# Swapping side chains on a minibinder for Gp10

The target was the Gp10 protein from Eubacterium.

Target sequence: MFKLEDISEKVFDALVYLQHPDKQVVFESWYRQDIDLTHIVFQQIEETPKSFADDEIESVEHVVSVDVFGKDSREVHKMKVDAIKYMRNAGFVWTGTGYEYLREIDYYHQELKFYYLEEL

Starting binder: MSDEEFRDAAFVLVYRIKYRLEKIVSKEDNPDVFDSADDILYNVNKVSMKELRRMLEGLFDYSWDVYLRTRDERLKELSEELKRLLQ

A model of the two together, with the target as the first chain:
Amino acid sequence: MFKLEDISEKVFDALVYLQHPDKQVVFESWYRQDIDLTHIVFQQIEETPKSFADDEIESVEHVVSVDVFGKDSREVHKMKVDAIKYMRNAGFVWTGTGYEYLREIDYYHQELKFYYLEEL
Amino acid sequence: MSDEEFRDAAFVLVYRIKYRLEKIVSKEDNPDVFDSADDILYNVNKVSMKELRRMLEGLFDYSWDVYLRTRDERLKELSEELKRLLQ
């Protein structure tokens, strides 16, 4: 029977330990809430089935973006390091990081890319 | 299980339940279960253990009702974890 993992839930479960005790700071989707706290927005950006020999899907490649935002570069860096640790513990492969400073809104942004191969 | 370990487990589990609820039902149509989850998350470290257990029992009842209406198997699993935490 063909059944895909819910990769978004897998990411949320991995990152739940980063939630702030007073306010939600880990979100799924492009939607970003206006909050002062350092926070994460994550989403799956690719889901690619792979066939091997006979048209049967044998695996699914997943690419996930985990974006860390905040006004304090040290807090953003710490959350980035922790997010990488938790994602790796959940079986994701860290594949790259983009970063920028958004001068207009005084935000630091770390975009983390992760890969997960789902064997079927 | 120490009180601190219980509060940490409750915090994580209620967030997981809220995340799943957001994927399968709307807050507009299901205000009680979302209000219950949010109340727990805000108060998990601020109320007595007796009050926390009462709040978690309420969330279980609300989440189980959502399970029976949606038959979402993941919500069932999470709700059963909540019941086990309370035992």

Every structure and outcome here is a computed prediction, and none has been tested by experiment.

## Binder helices 1 and 4

Round 1 made the swaps R16N/K18T in helix 1 of the starting binder, which served as the first reference, meaning the best design so far. That binder could not be placed reliably on the target, so neither old residue had contacts to report. Introduced into the binder, R16N/K18T lowered the predicted affinity. The variant's placement was also uncertain, leaving no structural explanation.

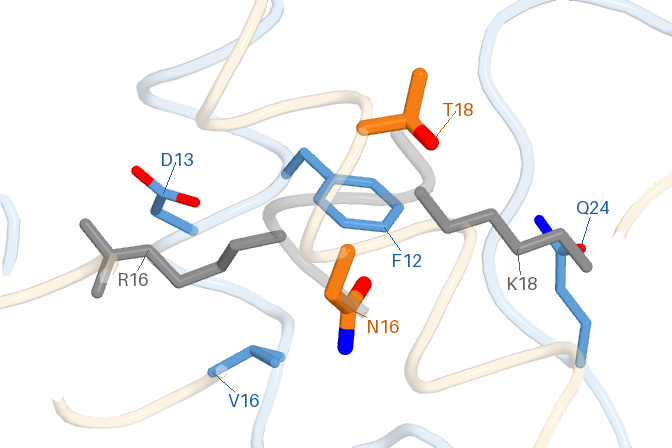
R16N/K18T with target F12, D13, V16 and Q24, showing old side chains in gray, new ones in orange and target residues in blue. Throughout, dashed lines are the polar contacts of just the one model drawn; the description keeps to bonds found in a majority of the models.

Round 2 combined Y15I in helix 1 with R74E in helix 4, again with no known partners for the old residues. The binder bearing Y15I/R74E was predicted to stick worse than the reference. It had no dependable pose, and the loss of an aromatic ring could not be separated from the reversal of a charge.

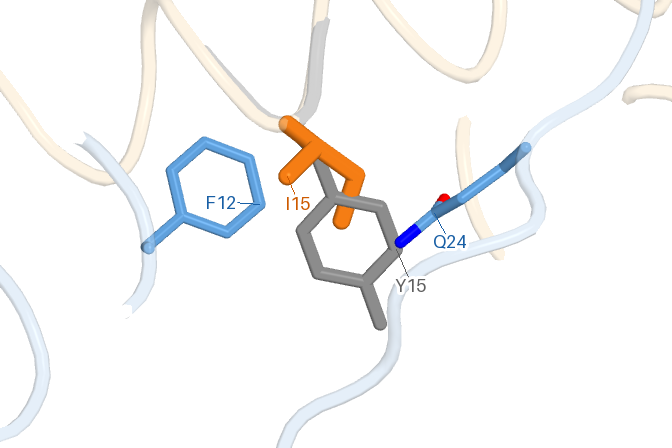
Y15I with target F12 and Q24, the old binder laid onto the new pose.

Round 3 tried R74K alone, exchanging that same arginine for another positive residue. The modelled interaction lost strength against the reference. No trustworthy contacts emerged, but since the charge was preserved, arginine's reach or its broad hydrogen-bonding tip may have mattered.

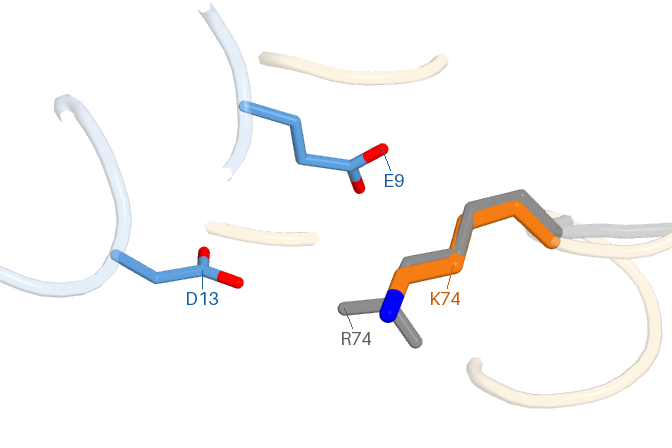
R74K with target E9 and D13.

Round 4 tried Y15K, putting a flexible, charged chain in place of a ring whose partners were still unknown. This binder was a weaker predicted hit than the reference. Its pose remained unresolved, although the single swap hinted that tyrosine suited binder position 15 better than lysine did.

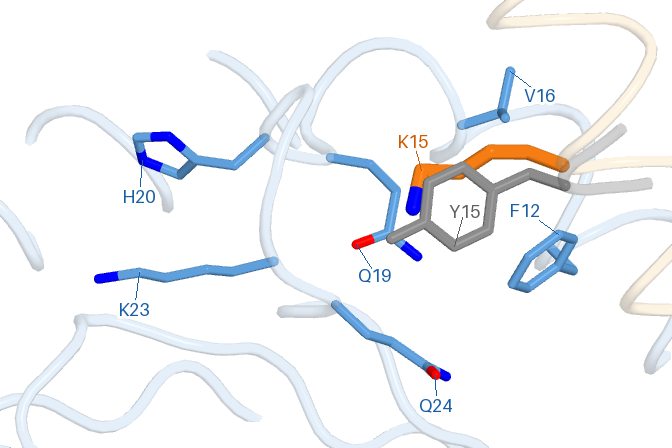
Y15K with target F12, V16, Q19, H20, K23 and Q24.

Round 5 made F11K in helix 1, replacing another aromatic residue with no assignable contacts. Introduced into the binder, F11K greatly improved the predicted affinity, and the variant became the reference. The binder now had a well-defined pose, with K11 grazing target Q19, H20 and P21. Such light contacts hardly explained so large a gain. Possibly a polar side chain fitted beside this largely polar loop where a bulky, hydrophobic ring did not.

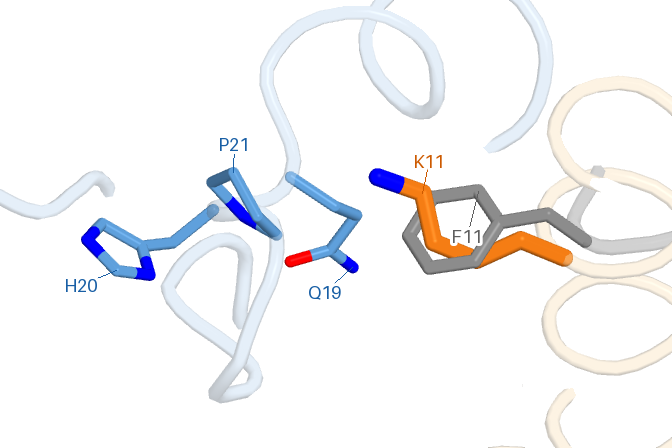
F11K with target Q19, H20 and P21.

## Along the target helix

Round 6 tried V12D/Y15N. In the new reference, binder V12 rested against target V16 and Y17, while binder Y15 lay against target F12, V16, Q19 and Q24 and hydrogen-bonded to the Q24 backbone. The binder bearing both swaps was expected to stick worse than the reference. D12 kept valine's neighbours, whereas N15 gained a hydrogen bond to target Q19 but lost Q24. The cost could have come from placing a charge against hydrophobic side chains, from removing the ring that covered them, or from both.

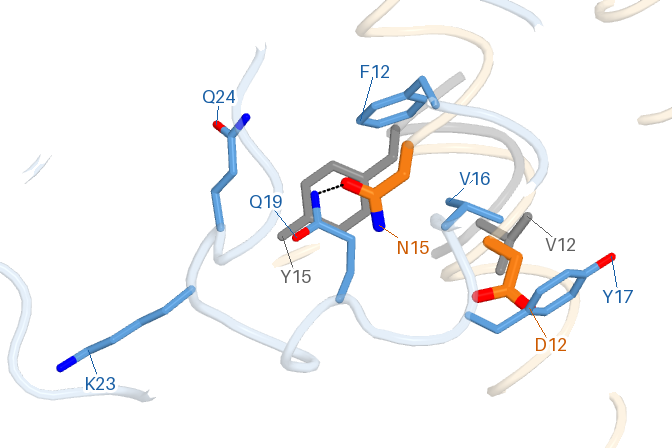
V12D/Y15N with target F12, V16, Y17, Q19, K23 and Q24.

Round 7 tried R16E/R74N. Binder R16 had formed a salt bridge with target D13, and binder R74 had bridged to both E9 and D13. The variant's computed interaction lost a great deal of strength against the reference, and its pose was no longer reliable. Removing two positive charges and adding a negative one probably turned attraction to this acidic patch into repulsion, though neither swap's share could be isolated.

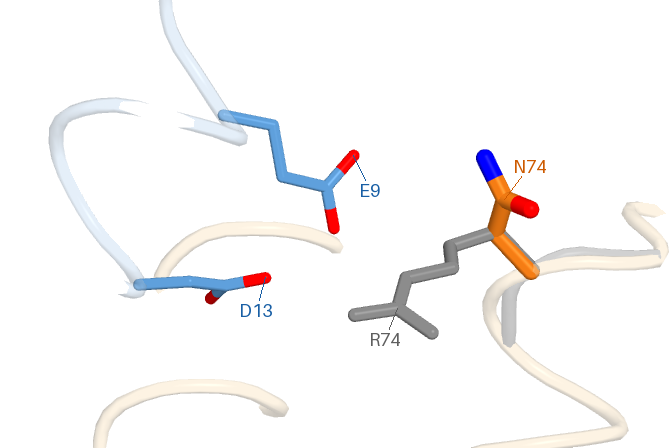
R74N with target E9 and D13, the variant laid onto the earlier design's pose.

Round 8 made L78E in binder helix 4, where the leucine only brushed target E9. This binder was a far weaker predicted hit than the reference and had no settled placement. Losing so faint a contact did not account for that. Glutamate may have repelled target E9, or the leucine may have helped hold the binder's own helices together.

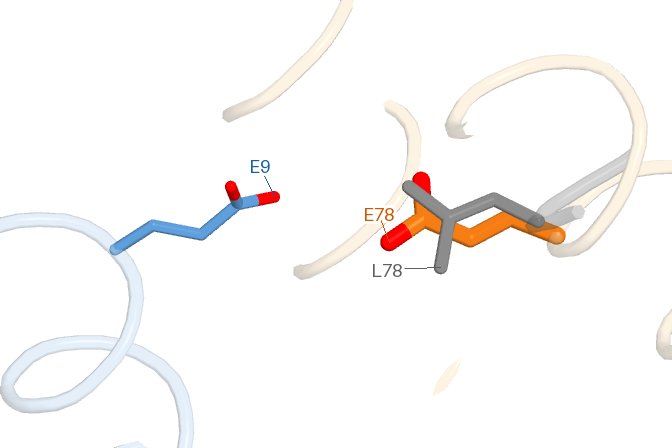
L78E with target E9.

## Where the target helix meets its loop

Round 9 tried Y15W/V44M. Binder Y15 sat among target F12, V16, Q19 and Q24, while V44, in binder helix 2, made no lasting contact. Together the swaps improved the predicted affinity, and both entered the reference. W15 kept the same packing partners but hydrogen-bonded to the backbone of target H20 instead of Q24, and M44 reached target P21.

Other contacts shifted too. Binder K11 settled against target P21 and bonded to the Q19 backbone, binder R16 bonded to the backbone of target D13, and binder Y19 stopped packing against target E28. The larger side chains plausibly filled the space around the loop better, but the credit belonged to the pair.

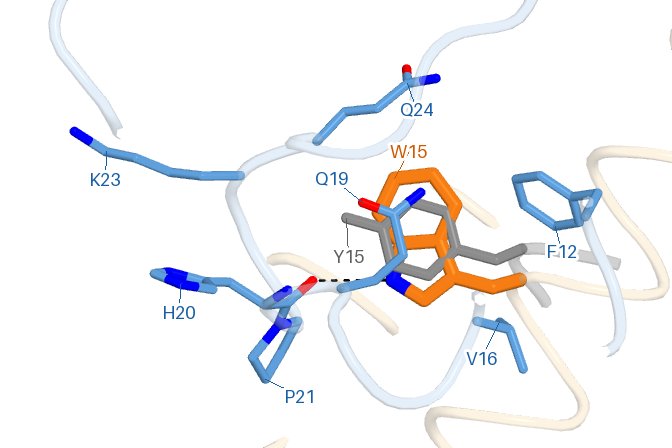
Y15W with target F12, V16, Q19, H20, P21, K23 and Q24.

Round 10 tried W15M/L41Y, replacing the new tryptophan and a helix 2 leucine that leaned on target P21. The binder bearing these swaps was predicted to stick far worse than the reference. M15 retained target V16 and Q19 but lost F12, Q24 and the bond to H20. Y41 kept target P21 and made its own bond to the H20 backbone, while binder K11 lost its Q19 bond and P21 packing. A slender methionine probably could not replace a broad ring, although the tyrosine might also have crowded K11.

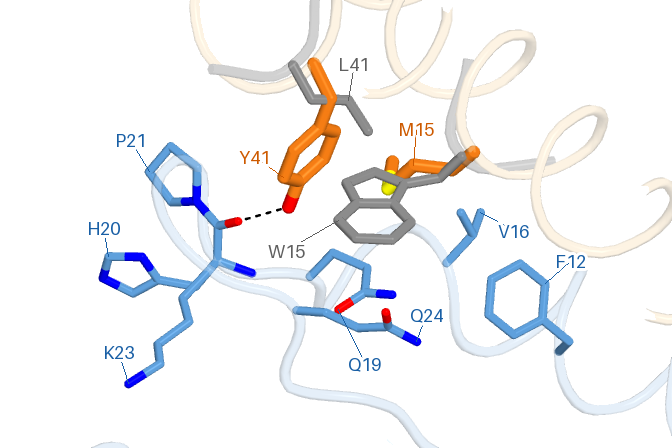
W15M/L41Y with target F12, V16, Q19, H20, P21, K23 and Q24.

## The binder's loop and first two helices

Round 11 made K27R at a binder loop position with no persistent target partner. The modelled interaction kept roughly the strength of the reference, and the swap was not retained. R27 found no partner either, although binder W15 picked up a contact with target K23. Preserving a charge away from the interface presumably changed little.

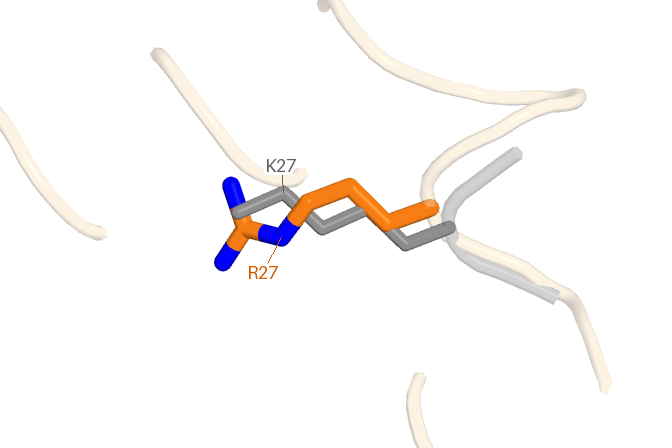
K27R, with no target residue close enough to draw.

Round 12 made D29E, lengthening a nearby loop residue that also lacked a stable contact. This binder was a comparable predicted hit, so the reference stood. E29 remained unengaged, which likely made the extra length unimportant.

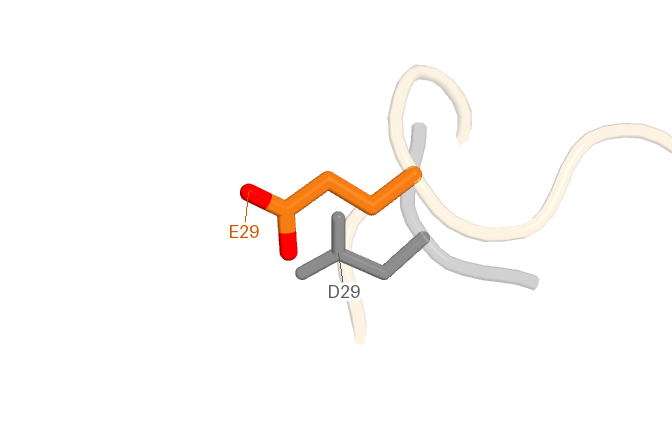
D29E, with no target residue near enough to show.

Round 13 made the same chemical exchange in helix 1 with D8E, where the aspartate had no regular contact with the target. Introduced into the binder, D8E improved the computed affinity and was carried into the reference. E8 only skimmed target Y17, but binder K11 gained a hydrogen bond to the Y17 backbone and packing against Q19. The benefit may therefore have been indirect, with the longer glutamate steadying the lysine about one helical turn away.

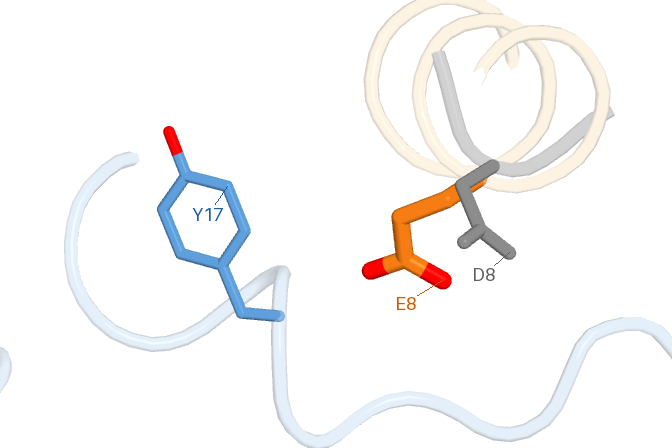
D8E with target Y17.

Round 14 tried W15V/Y19L. Binder W15 spanned target F12, V16, Q19 and Q24 and bonded to the H20 backbone, while binder Y19 lay against target E9 and F12 and hydrogen-bonded to E28. The binder bearing both swaps was expected to stick far worse than the reference, and it could no longer be positioned with confidence. The smaller aliphatic residues probably left target F12 poorly covered, and neither side chain could form a hydrogen bond. Their separate effects remained unknown.

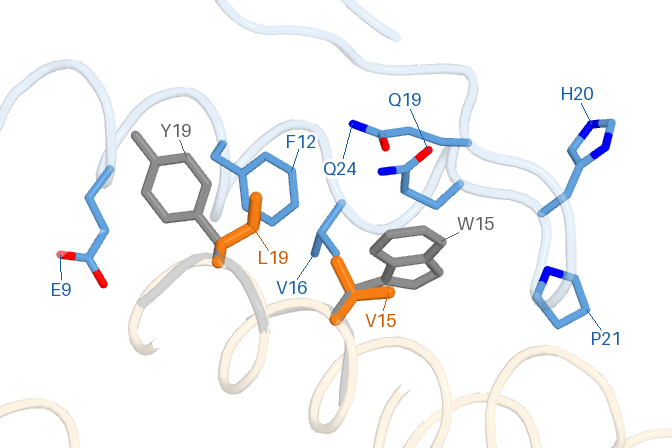
W15V/Y19L with target E9, F12, V16, Q19, H20, P21 and Q24, the variant laid onto the earlier design's pose.

Round 15 made D39S in helix 2, removing a charge that had no consistent target partner. The predicted interaction held about the strength of the reference, which stayed unchanged. S39 was similarly uninvolved, suggesting that this charge contributed little to recognition.

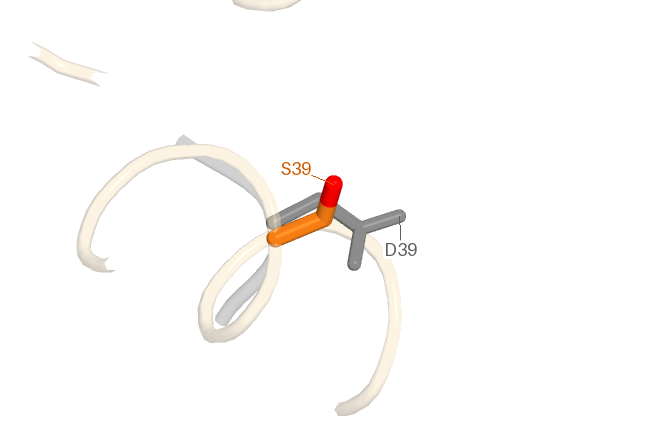
D39S, with no target residue within drawing range.

## Around target D13, Y17 and P21

Round 16 tried K11N/V12A. Binder K11 bonded to the backbones of target Y17 and Q19 and rested on Q19 and P21, while binder V12 touched target V16 and Y17. This binder was a comparable predicted hit and did not replace the reference. N11 kept the Q19 bond and P21 packing, and A12 kept both of valine's partners. Binder W15 gained target K23, while binder R16 lost its hydrogen bonds to target Y17 and the D13 backbone. A shorter polar residue and a smaller nonpolar one apparently preserved enough of the fit, at least together.

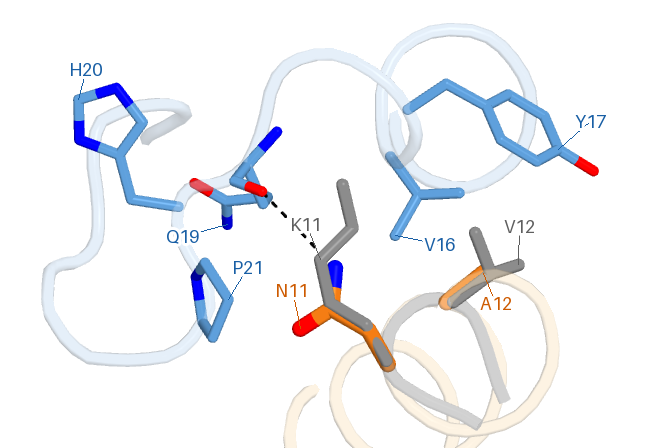
K11N/V12A with target V16, Y17, Q19, H20 and P21.

Round 17 made Y42A in helix 2, removing a ring in glancing contact with target P21 and D22. Introduced into the binder, Y42A left the predicted affinity about the same and was not adopted. A42 still grazed D22, and the ring had probably been too peripheral to contribute much.

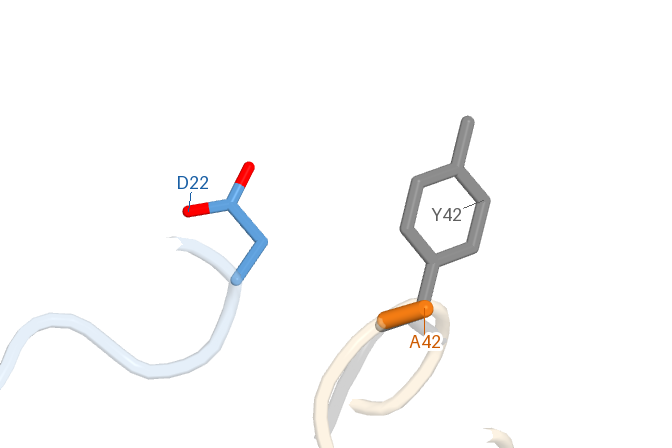
Y42A with target D22.

Round 18 made R16A. By now binder R16 packed against target D13 and V16, formed a salt bridge with D13, and hydrogen-bonded to Y17 and the D13 backbone. The binder bearing R16A was predicted to stick far worse than the reference. A16 made only faint contact with target F12, D13 and V16. This single swap isolated the arginine's importance, which likely came from supplying charge, hydrogen bonds and packing in one side chain.

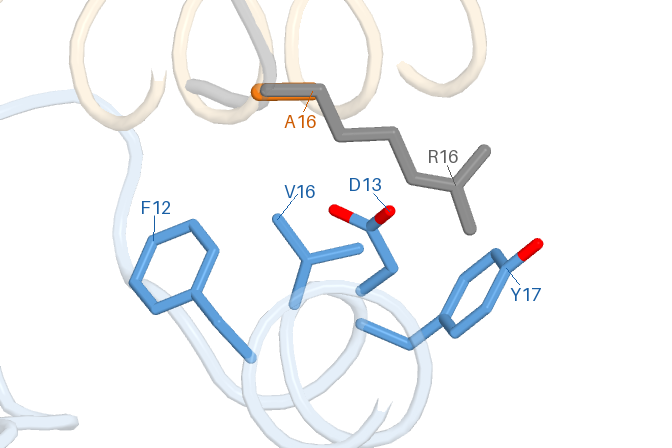
R16A with target F12, D13, V16 and Y17.

Round 19 tried R16K/M44R, changing that same arginine and the methionine resting on target P21. The modelled interaction lost strength against the reference. K16 touched target D13 without a salt bridge, and R44 found no lasting partner. Binder K11 lost both backbone bonds and its packing against target Q19, although binder Y42 gained target D22 and K23. Lysine seemed unable to reproduce arginine's geometry, but losing the nonpolar contact with P21 could also have been responsible.

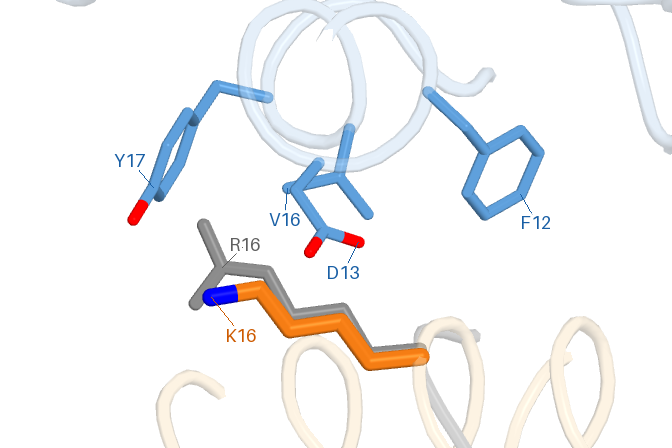
R16K with target F12, D13, V16 and Y17.

## What Gp10 wants from a binder

The best design overall was the reference set in round 13. It carried D8E/F11K/Y15W/V44M, had a confidently modelled interface, and was predicted to bind far better than the starting binder.

Final binder: MSDEEFREAAKVLVWRIKYRLEKIVSKEDNPDVFDSADDILYNMNKVSMKELRRMLEGLFDYSWDVYLRTRDERLKELSEELKRLLQ

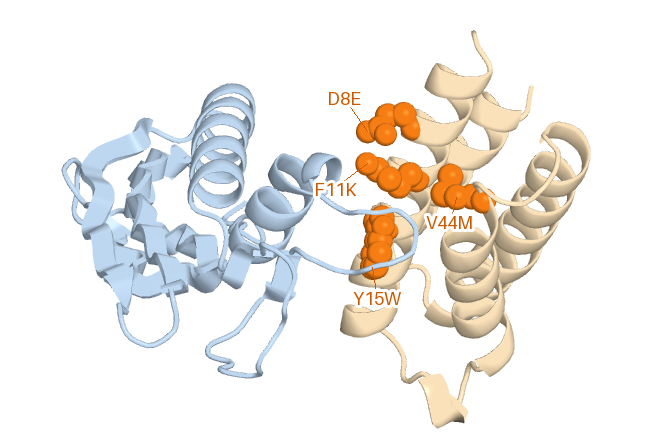
The whole final complex, with the target in pale blue, the binder in pale orange and side chains that differ from the start as orange spheres.

The predictions favored an interface carried mainly by binder helix 1, with large aromatic residues at its center. W15 covered target F12, V16 and the adjoining loop, and Y19 met target E9, F12 and E28. Every variant with a nonaromatic residue at binder position 15 fared worse, although most carried a second swap, and position 19 was never changed alone.

They also favored positive residues facing the target's acidic ones. Binder R16 paired with target D13, R74 with E9 and D13, R20 with E9, and K23 with D6. Arginine was preferred at binder positions 16 and 74, while the roles of positions 20 and 23 rested on modelled contacts alone.

Beside the target loop, the favored binder had a polar hydrogen-bond donor such as lysine or asparagine at position 11, glutamate at 8, and nonpolar L41 and M44 against target P21. A small nonpolar residue suited position 12, and positions 27, 29, 39 and 42 tolerated the swaps tried. The predictions argued against phenylalanine at binder position 11, an acid at 78 and possibly at 12, and giving up the central aromatic rings or the arginines facing target E9 and D13.